# A minibinder against ribosomal protein uS11

A tryptophan sits on a strand of bacterial uS11, a protein of the small ribosomal subunit, with neighbouring strands and loops spread around it. This surface was the site for a helical minibinder of 90 residues.

The target sequence: MAKVRGTIRKKKIKKRVSSAVAKIKATFNNTIITIIDDNGEVLTWASGGTVGYSGSKKSTPFASQMAAENCVKVLTDMGVKSMEINYAGPGPGREPAIKVFQNSDIRVTGIKDETPTPYNGCKLKKRKRA

The starting binder: DKKEQIKRLKRNIRSLVSMFGGKLEDPDELDAFYELLKSVIDKNIDAFDSPQVKRDLKRILRKLKKLKKSGDFDEFKKYAKKLRDLIERQ

Folding the sequences together gives this model.
């Protein structure tokens, strides 16, 4: 009984997670990283916007690196030992984000390209809406 | 077993909807959140016994897809909350 009131105030639920999936969406305008556990539950997320950038600067390598580092902190706090990386999109933040995870203490067990086609990028005169 | 699956789904949907609590005005972030919502619902749709609940969930997802494409962030957030509330009632 005595532990009920204040024990969980430190922060959010102290969940123990052994493995996770990082979904990286790298567009020309932003890099978005979402961390999901084995059950599909979202554990945390970060983006170029959440680390303080705006506009197309959200997709820069540095913004992506910062977003990925924030995710690594959460994964480490949860005790994650291994992870997969699922990425989509051609943006410049993709490789920097992947490198942060690969250089972390977390074992990267797989990397998958989940890019849907066609890209949302520009082609000459065809307009992206087509 | 289905009861526990639904409990985890409720927790997951609360987390996803709370991700809109920050300033989320980027269409790419909206698209990413829609894809996550869709994935979570699709993986768990069979845990619901009611065909009407399943149809309602799918209808809300179709609306969310349209709203993310049009960039209607306020309406998207409203329907994401409707999705959460429907699941919470289960």
């Amino acid at each position: 009984m005595a532990k009920v009131r204040g024990t969980i105030r430190k922060k959010k639920i102290k969940k123990r997670v052994s493995s996770a999936v990082a979904k990286i969406k790298a567009t020309f305008n932003n890099t978005i990283i979402t961390i999901i556990d084995d059950n599909g539950e979202v554990l945390t997320w970060a983006s170029g916007g959440t680390v303080g950038y705006s506009g197309s600067k959200k997709s820069t390598p540095f913004a992506s690196q910062m977003a990925a580092e924030n995710c690594v902190k959460v994964l480490t706090d949860m005790g994650v030992k291994s992870m997969e990386i699922n990425y989509a999109g051609p943006g410049p933040g993709r490789e920097p984000a992947i490198k942060v995870f690969q250089n972390s203490d977390i074992r990267v067990t797989g990397i998958k390209d989940e890019t849907p086609t066609p890209y949302n990028g520009c082609k000459l005169k065809k307009r992206k809406r087509a | 077993d289905k009861k526990e699956q639904i409990k985890r789904l409720k927790r997951n949907i609360r987390s996803l909807v709370s991700m809109f609590g920050g300033k989320l005005e980027d269409p790419d972030e909206l698209d990413a959140f829609y894809e996550l919502l869709k994935s979570v619902i699709d993986k768990n749709i069979d845990a619901f016994d009611s065909p009407q609940v399943k149809r309602d969930l799918k209808r809300i997802l179709r609306k969310l897809k349209k709203l993310k494409k049009s960039g209607d962030f306020d309406e998207f957030k409203k329907y994401a909350k409707k999705l959460r509330d429907l699941i919470e009632r289960q």

Every structure and binding effect described here came from computation, not from experiment. Each mutant was built on the working design, the best so far, and compared with it.

## The loop around target E41 and the strand at S47

The first substitution was R11N, in binder helix 1. The arginine had formed a salt bridge with target E41 while lying near the like-charged target K15. In silico the mutant performed about the same, and R11 stayed. The asparagine made no lasting contact, so the bridge may have been worth little, or its loss was offset by relief from repulsion.

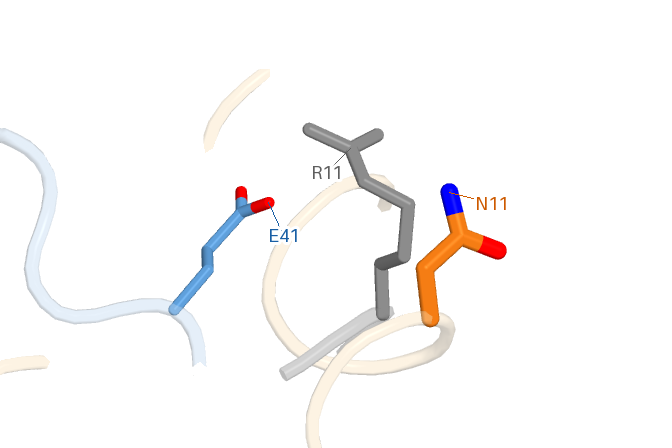
R11N beside target E41, with the old side chain in gray, the new one in orange and target residues in blue, as in all close-ups. Each close-up shows one of several predicted models, with close polar atoms joined by dashes; only those that persist from model to model count as bonds in the text.

In binder helix 2, E29D shortened a glutamate that hydrogen-bonded to target N30 and S47 and rested against I32 and W45, the tryptophan. This mutant underperformed badly in silico. No reliable binding arrangement emerged. Since the charge was unchanged, reach probably mattered: aspartate is one carbon shorter.

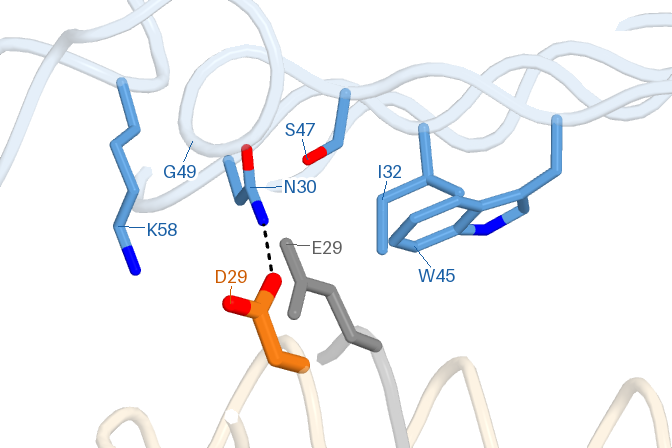
E29D with target N30, I32, W45, S47, G49 and K58.

Back in helix 1, N12D replaced an asparagine that hydrogen-bonded to the backbone of target G40 and V42 and leaned on E41. It fell far below the working design, and the model could not place it with confidence. Aspartate lacks the amide's hydrogen-bond donor and would bring negative charge close to E41; either could explain the drop.

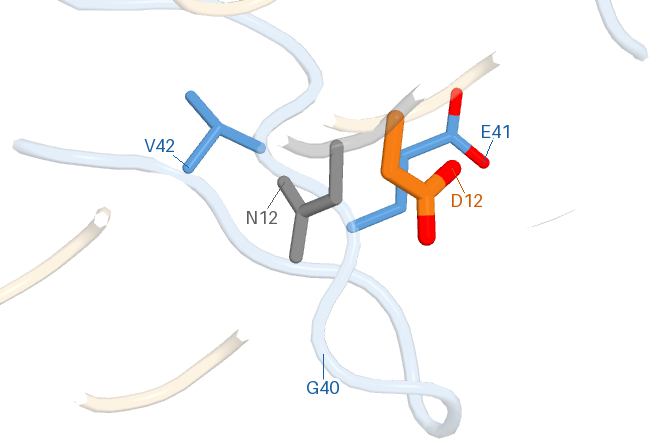
N12D with target G40, E41 and V42.

## The surface around target V42 and W45

L24V altered the loop between binder helices 1 and 2, where the leucine had no regular partner on the target. The mutant outperformed the start in silico and became the working design. The valine lay against target W45, and binder L36 now reached V42. The compact, branched side chain may have let the loop settle against the indole ring.

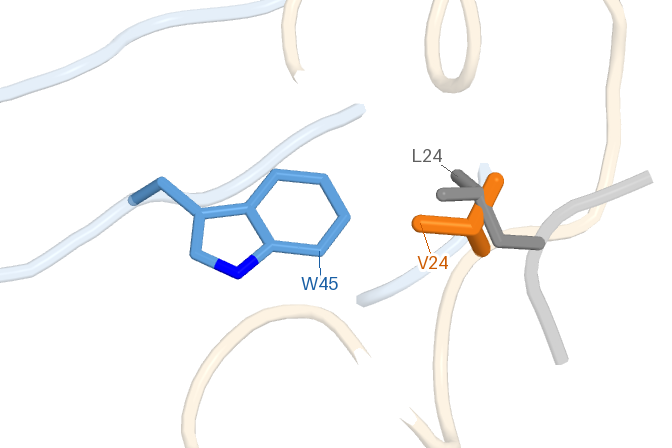
L24V beside target W45.

L16A and F20L came together in helix 1, where L16 had touched target V42 and F20 had touched W45. The pair underperformed by a wide margin and yielded no trustworthy complex. Both substitutions shrank hydrophobic side chains, plausibly leaving this patch poorly covered, but their shares could not be separated.

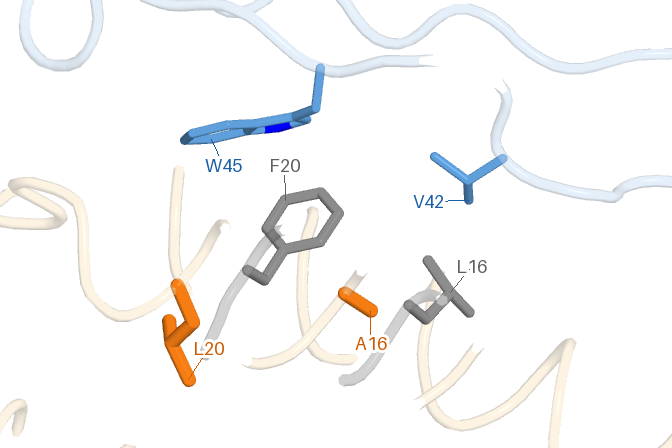
L16A and F20L with target V42 and W45.

Next came M19R. The binder's methionine had stretched along target V42, L43, T44 and W45, with a backbone hydrogen bond to W45. The computed result was far poorer. Arginine only grazed T44 and W45, and binder K23 and V24 lost the tryptophan, although A32 gained target I32. A charged group probably suited this largely nonpolar spot badly.

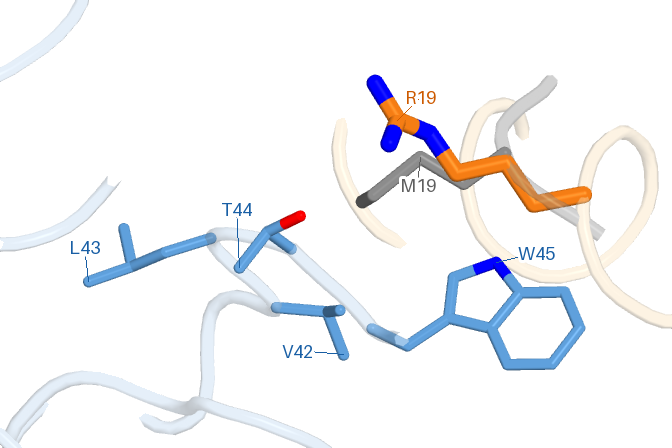
M19R with target V42, L43, T44 and W45.

R8Q in helix 1 was paired with E29Y in helix 2. R8 had only brushed target N39 and E41, whereas E29 hydrogen-bonded to N30 and S47 and lay against W45. This mutant also underperformed heavily, with no dependable docking. A bulky ring in place of the carboxylate was the likelier cause, though R8Q could have contributed.

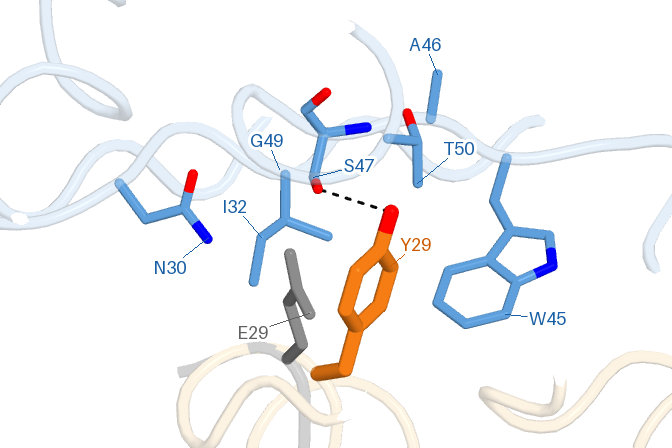
E29Y with target N30, I32, W45, A46, S47, G49 and T50.

F20M exchanged the binder ring that met target W45 for a flexible chain. It underperformed the working design in silico. Methionine did not hold the contact, binder K23 left W45, and M19 lost both L43 and its backbone hydrogen bond. New contacts, from binder F33 to W45 and from E29 and A32 to I32, evidently did not compensate. The rigid aromatic ring may have steadied this region.

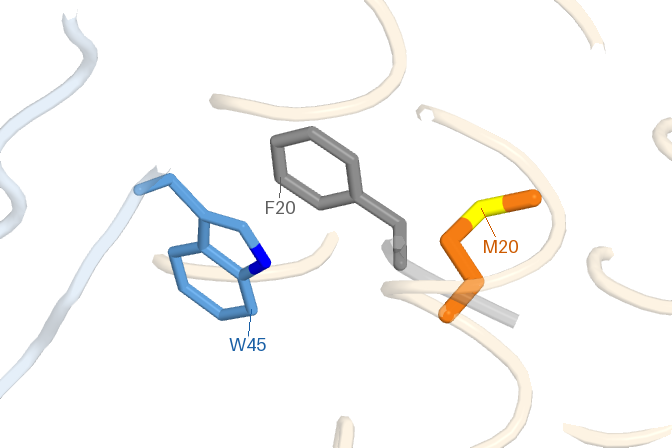
F20M beside target W45.

M19L was then combined with A32V. The methionine had spanned target V42 through W45, while the alanine, in helix 2, scarcely reached target K25 and I32. The mutant far outperformed the working design in silico, and both substitutions were carried forward. Leucine kept V42, T44 and the backbone bond to W45, valine sat firmly against K25 and I32, and binder K23 left W45. Valine may have filled a gap, and leucine may have offered a less flexible fit, but neither was tested alone.

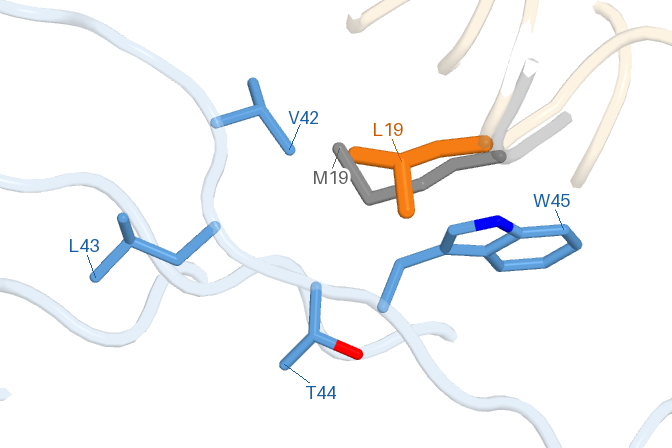
M19L with target V42, L43, T44 and W45.

L19S cut back that leucine, which touched target V42 and T44 and bonded through the backbone to W45. Performance in silico dropped steeply. Serine made a hydrogen bond to W45 but lost the nonpolar contacts, and the binder shifted. Binder R8, D28 and E29 gained salt bridges, while D26 lost its bridge to target K58 and its fit against N30. Like arginine, serine suggested that position 19 needed hydrophobic bulk.

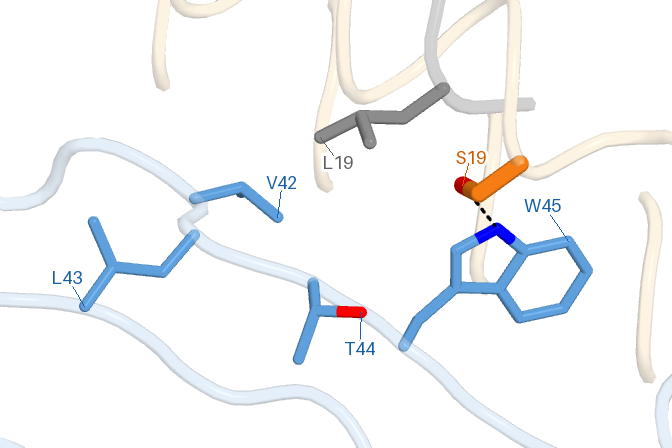
L19S with target V42, L43, T44 and W45.

## The face of binder helix 2

D28M replaced a binder aspartate that touched and hydrogen-bonded to target T27. The mutant greatly underperformed. Methionine spread over target K25, T27 and I32, but the hydrogen bond vanished and binder D26 no longer nestled against N30. Broader contact apparently could not replace a well-placed polar one.

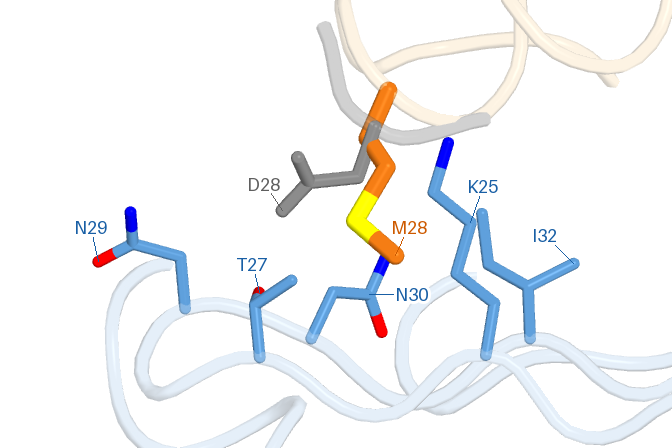
D28M with target K25, T27, N29, N30 and I32.

E29L arrived with L36V. The binder's glutamate had bonded to target N30 and S47 beside W45, and its leucine had touched V42. In silico the pair lagged far behind, and its position on the target was uncertain. Leucine cannot make the glutamate's hydrogen bonds, which fitted the earlier results at position 29, although L36V was not isolated.

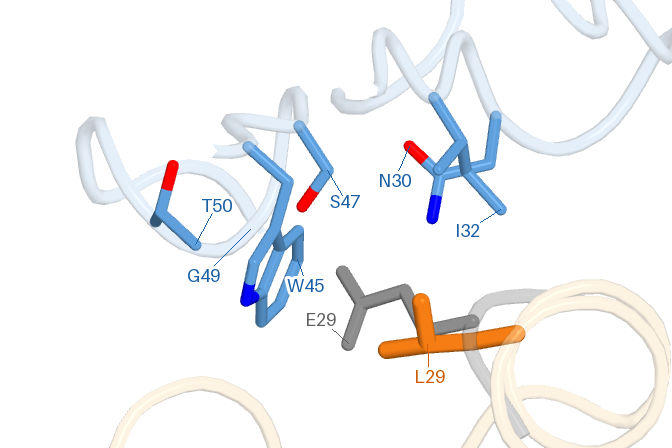
E29L with target N30, I32, W45, S47, G49 and T50.

Further along the helix, V40Q changed a valine that had no persistent target contact. It outperformed the working design in silico and took its place. The glutamine hydrogen-bonded to the backbone of target G40. Binder N12 gained a bond to the N39 backbone, R8 settled against N39 and S15 against E41, while L19 lost T44 and L36 lost V42. A long, neutral amide probably suited the exposed backbone of this loop.

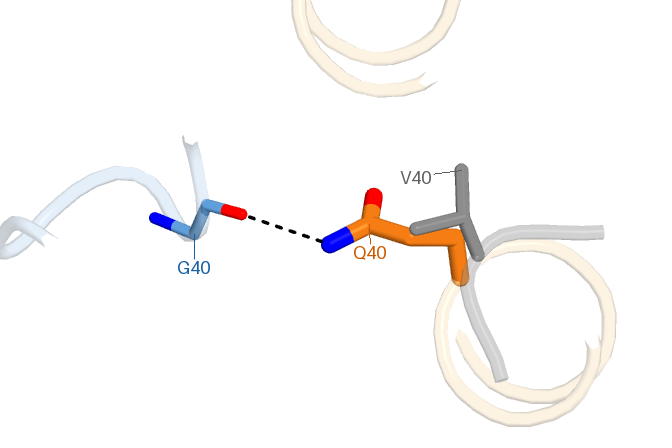
Binder substitution V40Q beside target G40.

## The charged edges at target K25 and E41

D31E lengthened a helix 2 aspartate that formed a salt bridge with target K25. It came with A80S in helix 4, where the alanine had no regular target contact. The mutant roughly matched the working design and was not kept. Glutamate only skimmed K25 and serine found no partner, suggesting that this bridge contributed little.

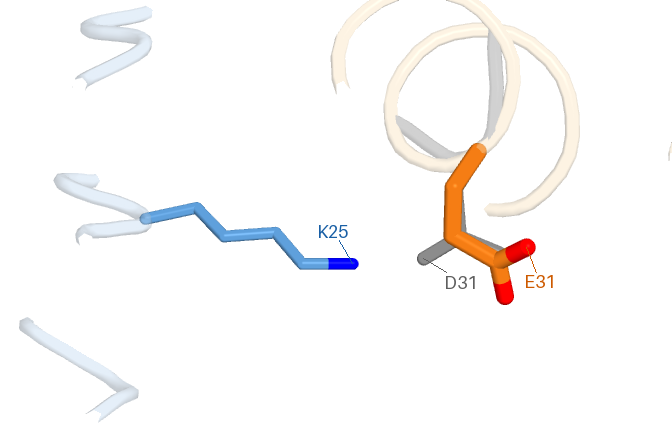
D31E beside target K25.

R11E and N12G changed adjacent helix 1 residues. R11 had paired with target E41, and N12 had touched E41 and bonded to the N39 backbone. The mutant underperformed severely in silico. Neither new residue engaged the target, and binder R8 and S15 lost their hold on the loop, though L36 regained V42. Repulsion from E41, the missing amide and glycine's tendency to loosen helices were all possible causes.

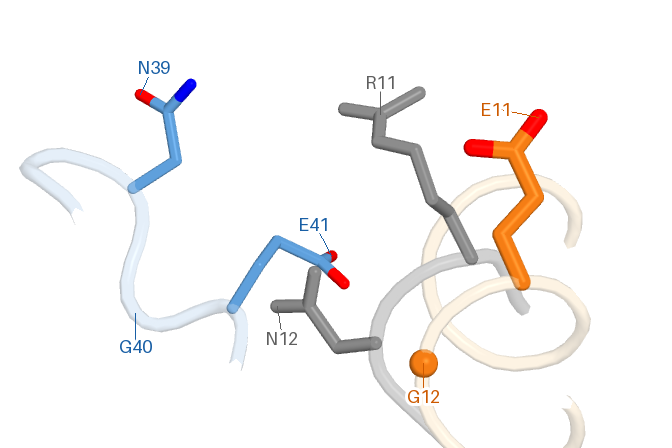
R11E and N12G with target N39, G40 and E41.

D31E, at the salt bridge to target K25, was also tried with L86Y, a helix 4 position without a target partner. The computed performance was essentially unchanged, and the working design stood. Glutamate again made only glancing contact with K25, and tyrosine did not engage the target, consistent with a modest role for the bridge.

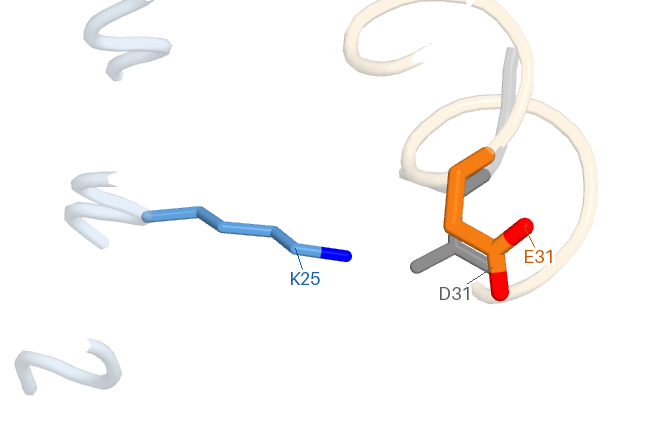
D31E beside target K25.

## What uS11 wanted from a binder

The best design carried L24V, M19L, A32V and V40Q. It far outperformed the start in silico, and its interface was predicted with confidence.

Its sequence: DKKEQIKRLKRNIRSLVSLFGGKVEDPDELDVFYELLKSQIDKNIDAFDSPQVKRDLKRILRKLKKLKKSGDFDEFKKYAKKLRDLIERQ

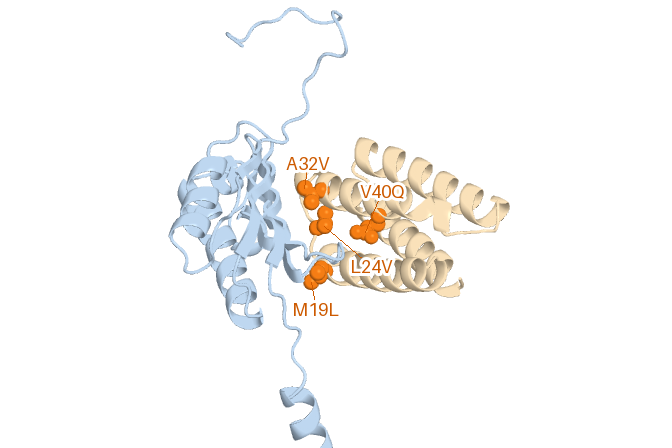
The final complex, with the target in pale blue, the binder in pale orange and side chains that differ from the start as orange spheres.

The predictions favored a hydrophobic centre over target V42 and W45: binder L16, leucine or methionine at 19, an aromatic ring at 20 and a compact valine at 24. Valine at 32, against target K25 and I32, belonged to the largest gain, jointly with L19.

Around that centre, they favored closely matched polar groups. Binder E29 reached target N30 and S47, D28 bonded to T27, and the neutral amides N12 and Q40 met the backbone at target N39 and G40. Binder D26 also contacted N30 and K58, but was never varied. The salt bridges from binder R11 and D31 appeared more negotiable.

The changes to avoid, by these predictions, were shortening or replacing E29, trading D28 for a hydrophobic chain, placing acids beside target E41, putting a charged or small polar residue at 19, and removing the ring at 20.